Engineer: The target is the ferredoxin subunit of nitrite reductase and ring-hydroxylating dioxygenase from Methanolobus: MTSWTIAASETDVKEGKMKPVELGGTRILLVRVDGEIFAIENRCPHMNCPLQGGILVDHSIKCPCHSWTFDLRTGAYVASDKIKVNVYETQLKDGNISVLV

The starting design is a 93-residue minibinder: SYSEYVERLLEFLRRAVMRGDLESLDKFLNIIERAYPKEAHEVIKEVDKLFEMKLQGKSKEAIERKYREVKSILEKLLYEKPSDKLIEILKNQ

The two are predicted to dock like this:
């Protein structure tokens, strides 16, 4: 069962910046690129490294630990779509970023 | 014996790669990180290259060739710098 949960204020995530949040025990990373908010699982499946503090390149995030890179839209590892991080829908409502978890 | 631990560890790596099993691969890499913290980053880099070949669908022959290169690197580390920490970790596995 999923529901919309308020994750942050819209102003908490500036262009090209990211904000880690935890929603019901799920670690999520909010990222703003080209004005759009993305929400992904804040855990690289390779050795469970947090993705926060990684490098944003276009619509991808490069993990700070071992440089595994994931597409923000699909969650897919760039070298193989067999490996993904979870991606979540986002919504701007009443000045807040909400995530469907 | 130490050489038996090394052989089992390397075979564990080989199986993880041939199965495309990221969970097992990461278990191997965590062992290396704990036993060889200074050398781990370079080892992980080489092991990741090998695993990526499996994910990309390279031929079994190509993957086996790269595995032998990675195995040689690991054997050099494991035998030139034997680790009591490695033994301790593997005994508890």
């Amino acid at each position: 069962m999923t529901s919309w949960t308020i994750a942050a204020s819209e102003t908490d995530v500036k262009e090209g910046k990211m904000k880690p949040v935890e929603l019901g025990g799920t670690r999520i990373l909010l990222v703003r690129v080209d004005g759009e908010i993305f929400a992904i699982e804040n855990r690289c499946p390779h050795m469970n490294c947090p993705l926060q503090g990684g490098i944003l390149v276009d619509h991808s995030i490069k993990c700070p630990c071992h440089s595994w890179t994931f597409d923000l839209r699909t969650g897919a590892y760039v070298a193989s779509d067999k490996i993904k991080v979870n991606v979540y829908e986002t919504q701007l409502k009443d000045g807040n970023i909400s995530v469907l978890v | 014996s130490y050489s038996e631990y090394v052989e089992r560890l390397l075979e564990f790596l080989r199986r993880a790669v041939m199965r495309g099993d990221l969970e097992s691969l990461d278990k191997f890499l965590n062992i290396i990180e704990r036993a060889y913290p200074k050398e781990a980053h370079e080892v992980i880099k080489e092991v990741d290259k090998l695993f990526e070949m499996k994910l990309q669908g390279k031929s079994k022959e190509a993957i086996e060739r790269k595995y032998r290169e990675v195995k040689s690197i690991l054997e050099k580390l494991l035998y030139e710098k034997p680790s009591d920490k490695l033994i301790e970790i593997l005994k508890n596995q």

How does it sit?

Analyst: All structures and binding outcomes here are computed, not measured. From binder helix 2, Leu22 rests against target Pro45 and Trp68, Asp26 hydrogen-bonds to target His46 and the Met47 backbone, and Leu29 and Glu33 touch that methionine. From helix 3, Ile44 meets target His66, Asp48 hydrogen-bonds to target His46 and Trp68, and Phe51 leans on that tryptophan. Further along, Glu52 touches target Ala79, and Leu55 lies against target Tyr77, Ser80 and Ile83. Trp68 is on a strand; the other target residues are in loops.

Engineer: What happens with Asp26Ile and Ile44Met together in the binder?

Analyst: Predicted binding is far weaker, and the design cannot be placed reliably. Isoleucine cannot make Asp26's side-chain hydrogen bonds, a plausible cause, but either replacement could be responsible.

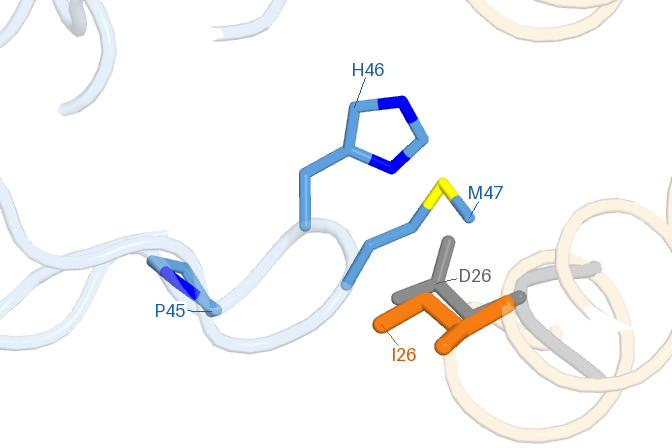
Asp26Ile is overlaid on the earlier pose near target Pro45, His46 and Met47, with the old side chain gray, the new orange and target residues blue. Throughout, dashed lines are the polar contacts of just the one model drawn; a bond that most other predictions lack is treated as absent in the text.

Engineer: What about Gln56Arg, in helix 3?

Analyst: Predicted affinity increases, making this the incumbent. Glutamine only grazes target Ala79, whereas arginine lies against it, perhaps through its longer reach. Binder Leu22 also gains contact with target Ile83.

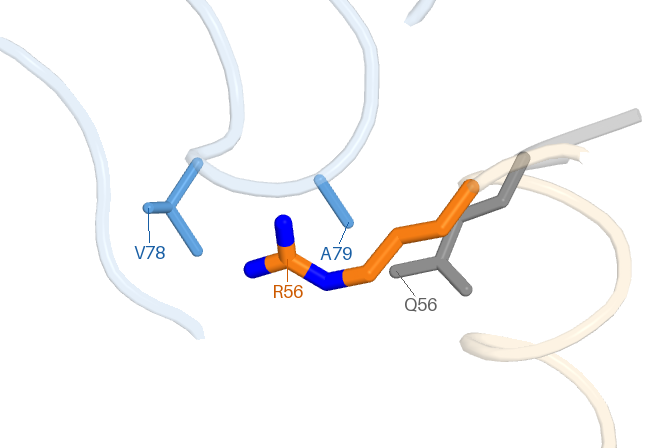
Gln56Arg is shown beside target Val78 and Ala79.

Engineer: And Asp48Gly?

Analyst: The design is much less likely to bind, by the model, and its placement is uncertain. Glycine has no side chain to bridge target His46 and Trp68, and may also loosen the helix.

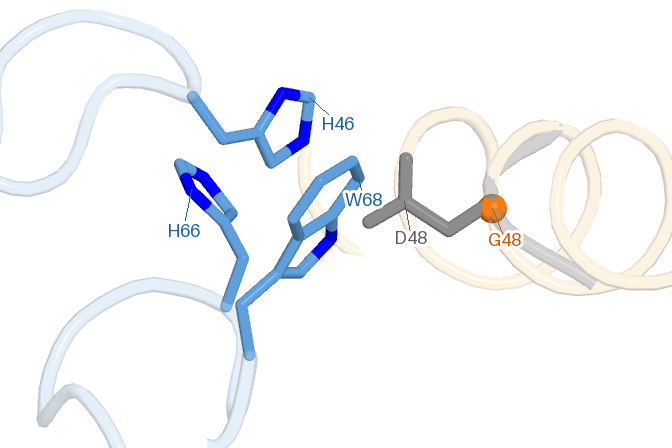
Asp48Gly is overlaid on the earlier pose near target His46, His66 and Trp68.

Engineer: How does Arg56Leu fare?

Analyst: The modelled interface deteriorates sharply. Leucine still touches target Ala79, while binder Asp48 loses its packing against target Trp68. These small changes do not readily explain so large a drop.

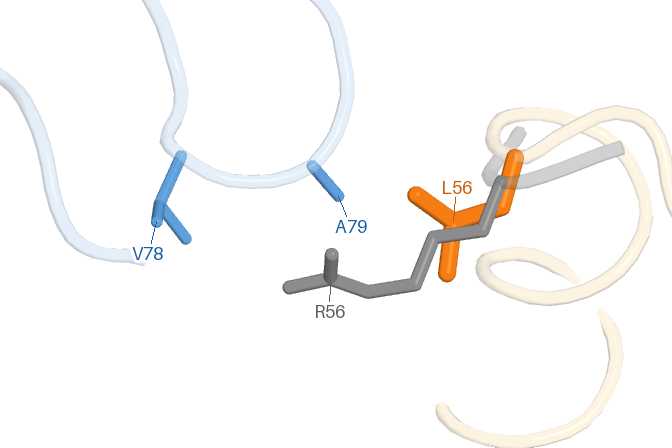
Arg56Leu appears beside target Val78 and Ala79.

Engineer: What does Asp48Thr do?

Analyst: It is expected to reduce affinity greatly, and no dependable pose emerges. Threonine can hydrogen-bond, but its short, neutral side chain probably cannot span target His46 and Trp68 as the carboxylate does.

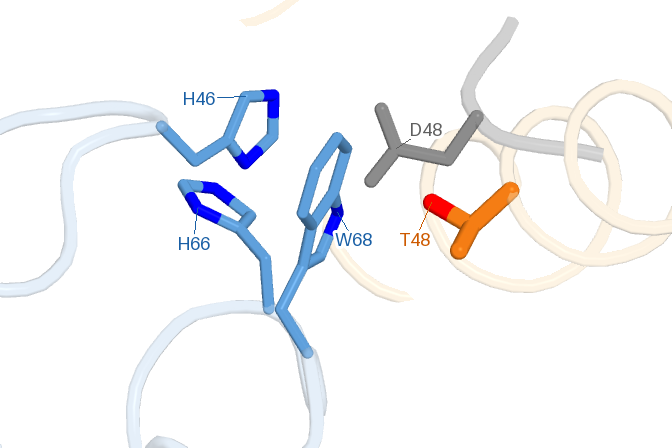
Asp48Thr is shown with target His46, His66 and Trp68.

Engineer: And Glu52Val with Asn92Gln?

Analyst: Predicted binding is weaker. Valine keeps glutamate's contact with target Ala79 and adds Tyr77, while binder position 92, in helix 5, has no lasting target contact either way. The contacts leave the decline unexplained.

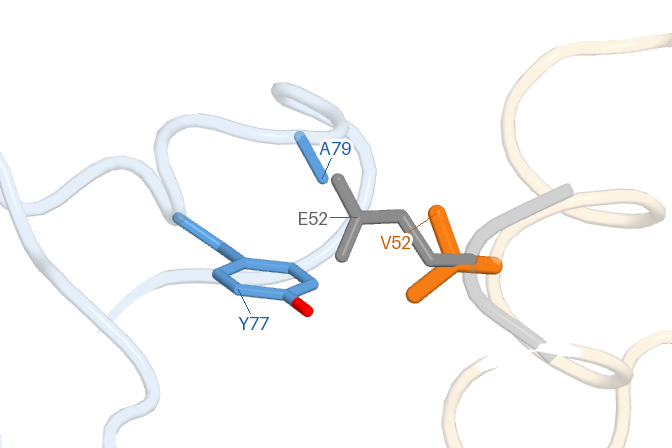
Glu52Val appears with target Tyr77 and Ala79.

Engineer: What about Leu55Asn?

Analyst: Predicted affinity decreases steeply, with no trustworthy placement. The incumbent's leucine nestles among target Tyr77, Ala79, Ser80 and Ile83, a largely nonpolar patch that probably suits a polar amide poorly.

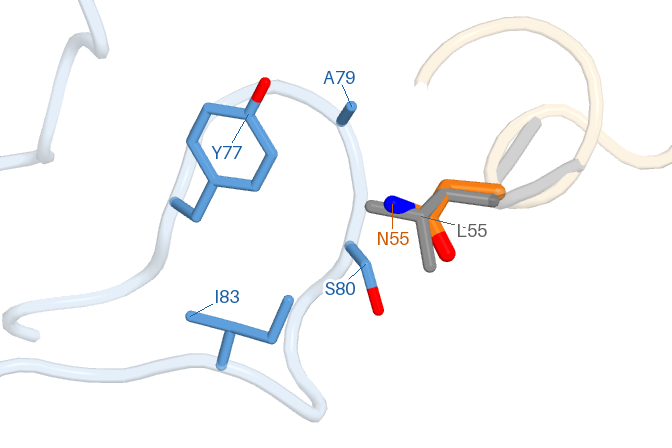
Leu55Asn is overlaid on the earlier pose near target Tyr77, Ala79, Ser80 and Ile83.

Engineer: How does Asp26Leu compare?

Analyst: Predicted binding is much weaker. Leucine touches target His46 but gives up the hydrogen bonds to it and the Met47 backbone, suggesting that this loop needs a polar partner. Binder Leu29 gains contact with target His46, while Leu55 loses target Ile83.

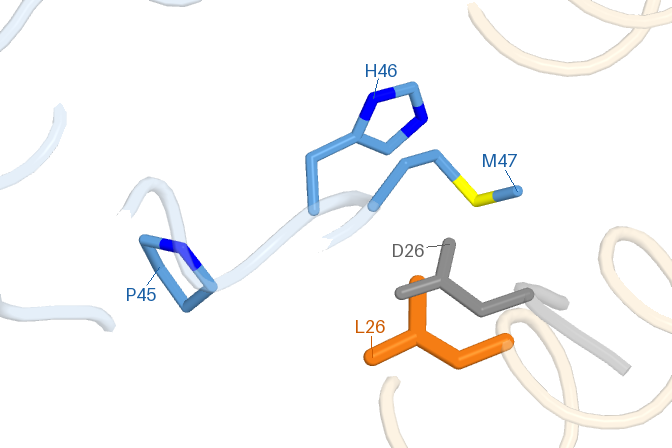
Asp26Leu is shown with target Pro45, His46 and Met47.

Engineer: And Asp26Asn with Glu52Val?

Analyst: The modelled interface improves, and both join Arg56 in the incumbent. Asn26 hydrogen-bonds to the backbone of target Pro45 and Met47, where aspartate bonds to His46 and the Met47 backbone. An amide both donates and accepts hydrogen bonds, which may suit this loop. Val52 trades target Ala79 for Tyr77, binder Leu29 gains target His46, and Arg56 stops packing against target Ala79. Neither replacement is tested alone, so neither gets sole credit.

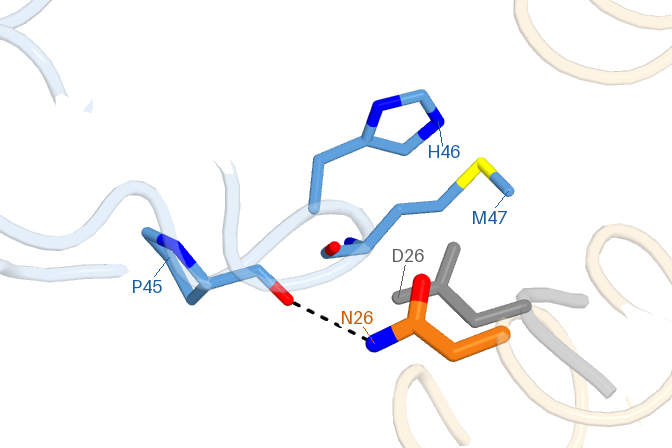
Asp26Asn appears with target Pro45, His46 and Met47.

Engineer: What does Asp48Ile do?

Analyst: By the model, binding becomes far less likely, and the pose is unresolved. Like glycine and threonine, isoleucine lacks the carboxylate that links target His46 and Trp68, the probable common cause.

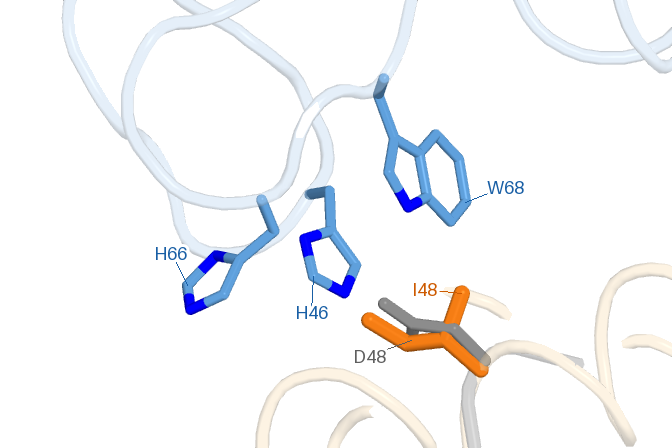
Asp48Ile is overlaid on the earlier pose near target His46, His66 and Trp68.

Engineer: What about Leu22Tyr?

Analyst: Predicted affinity decreases greatly. Tyrosine keeps leucine's contacts with target Pro45 and Ile83 but loses Trp68. Binder Phe51 also loses that tryptophan, and Val52 loses target Tyr77, so the larger ring may push helix 3 away.

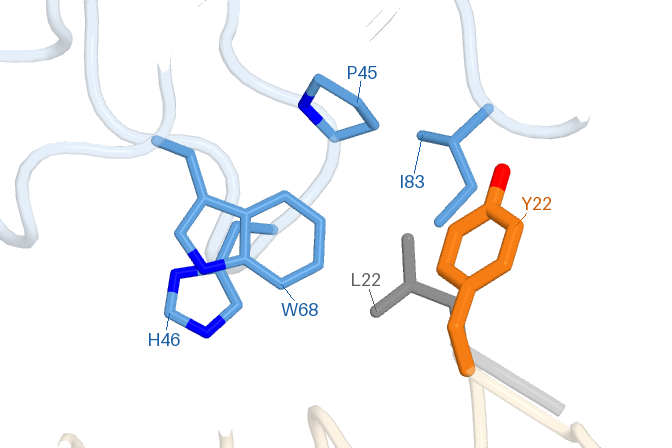
Leu22Tyr is shown among target Pro45, His46, Trp68 and Ile83.

Engineer: And Ile44Leu?

Analyst: The modelled interface deteriorates badly. The incumbent's isoleucine sits against target Met47 and His66, which leucine merely brushes. As they are isomers, shape seems to matter. Binder Leu22 also loses target Trp68, and a new hydrogen bond from binder Glu33 to target His66 does not compensate.

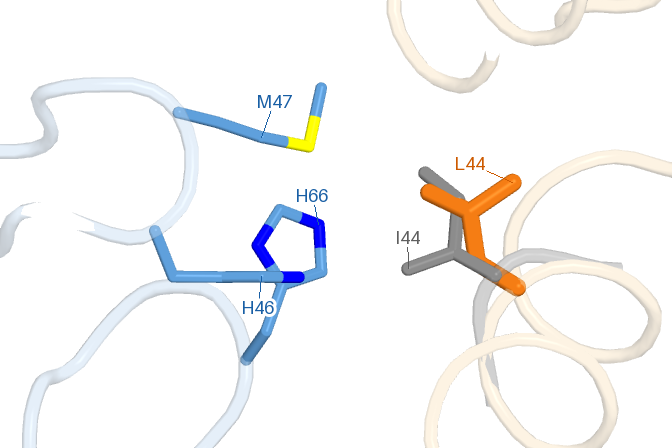
Ile44Leu appears with target His46, Met47 and His66.

Engineer: How does Glu33Tyr fare?

Analyst: It is expected to reduce affinity. Glutamate touches target Met47, whereas tyrosine finds no consistent partner. Binder Phe51 also loses target Trp68, and these losses may outweigh a new hydrogen bond from Leu55's backbone to target Lys82.

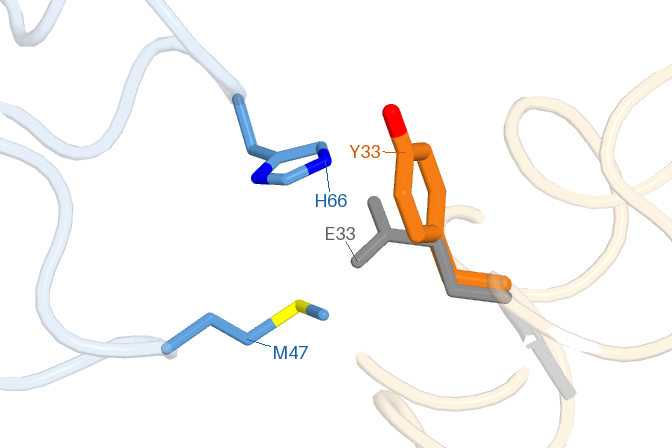
Glu33Tyr is shown with target Met47 and His66.

Engineer: What about Arg56Gln?

Analyst: Predicted binding is stronger, so the incumbent regains its original glutamine while keeping Asn26 and Val52. Arginine and glutamine both hydrogen-bond to the backbone of target Ala79 here, so the contacts do not explain the gain. Since arginine is favored in the starting design, the preference apparently depends on the binder's other residues.

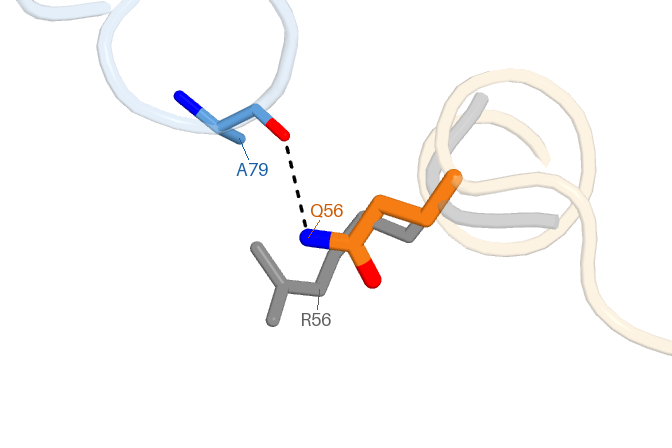
Arg56Gln appears beside target Ala79.

Engineer: And Asn92Gln alone?

Analyst: Predicted affinity is essentially unchanged, and the incumbent stays. Neither amide engages the target steadily. This hints that Glu52Val causes the decline in their earlier pairing, although the background differs.

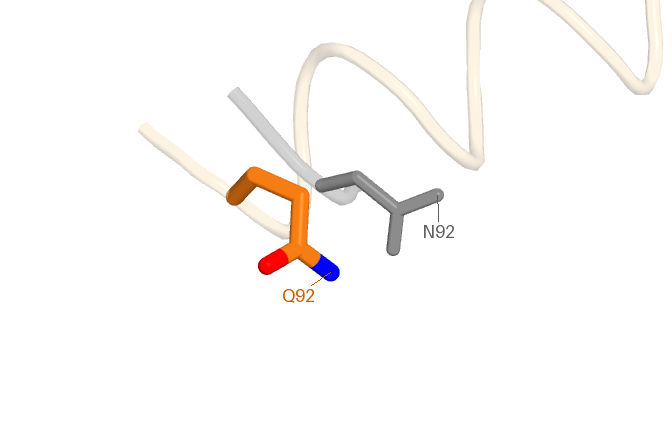
Asn92Gln is shown with no target residue near enough to draw.

Engineer: What do Glu33Asp and Val52Leu do together?

Analyst: Predicted binding is about the same, so neither is kept. Glu33 now only skims target Met47 and His66, and aspartate skims just Met47. Leu52 exchanges target Tyr77 for Ala79. Both positions may tolerate similar side chains, unless the effects cancel.

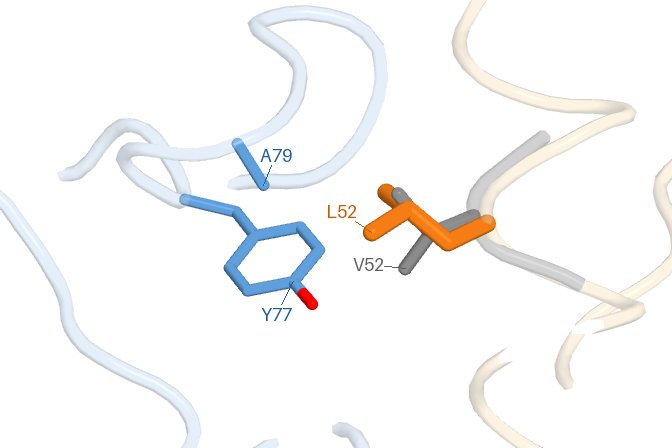
Val52Leu appears with target Tyr77 and Ala79.

Engineer: How about Ile44Glu?

Analyst: This design is far less likely to bind, by the model. Glutamate hydrogen-bonds to target His66 but loses isoleucine's packing against it and Met47. That bond probably cannot repay the lost packing and the cost of partly burying a charge.

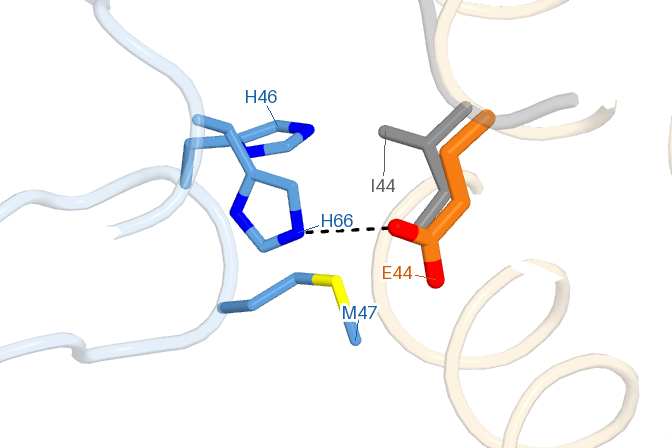
Ile44Glu is shown with target His46, Met47 and His66.

Engineer: And Ile44Phe?

Analyst: A large decrease in affinity is predicted. Phenylalanine still meets target Met47 and His66, so the contacts alone give no reason. Alongside leucine and glutamate, it suggests a preference for isoleucine's compact, beta-branched shape.

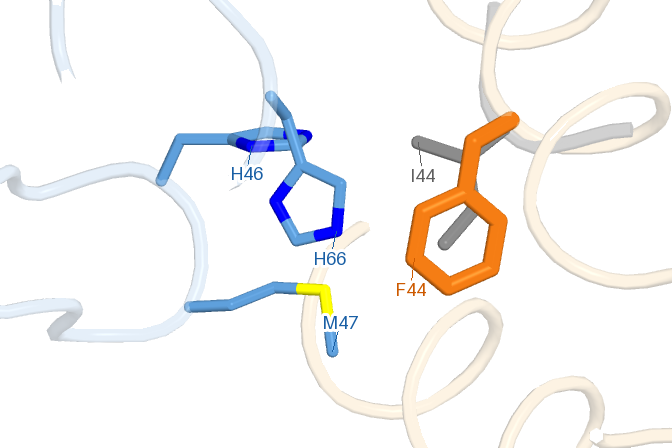
Ile44Phe appears with target His46, Met47 and His66.

Engineer: What does Asn26Trp do?

Analyst: The modelled interface deteriorates severely. Tryptophan touches target Met47 but loses His46 and the hydrogen bonds to the Pro45 and Met47 backbone. Binder Phe51 also loses target Trp68. The bulky ring probably cannot approach the loop as a small polar group can.

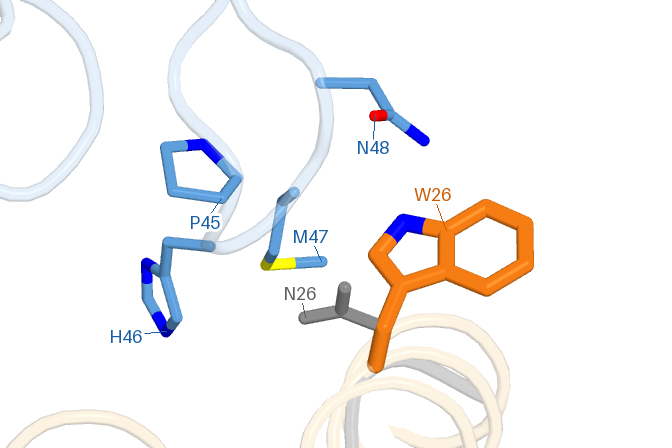
Asn26Trp is shown with target Pro45, His46, Met47 and Asn48.

Engineer: Which design is best overall?

Analyst: The incumbent, carrying Asp26Asn and Glu52Val, has a confidently modelled interface and far stronger predicted binding than the start: SYSEYVERLLEFLRRAVMRGDLESLNKFLNIIERAYPKEAHEVIKEVDKLFVMKLQGKSKEAIERKYREVKSILEKLLYEKPSDKLIEILKNQ

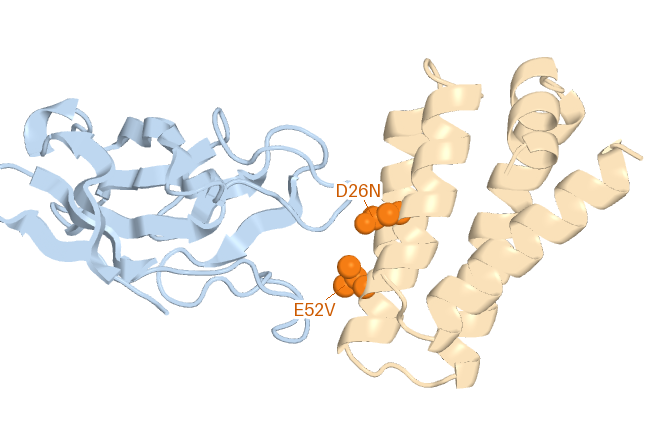
The whole complex shows the target pale blue and the binder pale orange, with the side chains from Asp26Asn and Glu52Val as orange spheres.

Engineer: What does this target want from a binder?

Analyst: The predictions favor small polar anchors amid closely fitted nonpolar side chains. The anchors are Asp48, bridging target His46 and Trp68, and Asn26, bonding to the backbone of target Pro45 and Met47. Around them, the favored design sets Leu22 against target Pro45 and Ile83, Leu29 against target His46 and Met47, Ile44 against target Met47 and His66, Phe51 against target Trp68, and Leu55 against target Tyr77, Ser80 and Ile83.

Binder positions 52 and 56 seem to depend on context, with valine and glutamine favored alongside Asn26. The predictions argue against removing the carboxylate at 48, making 26 hydrophobic or bulky, putting tyrosine at 22 or 33, or using asparagine at 55 or leucine at 56. At 44 they favor keeping isoleucine, even over a residue as similar as leucine.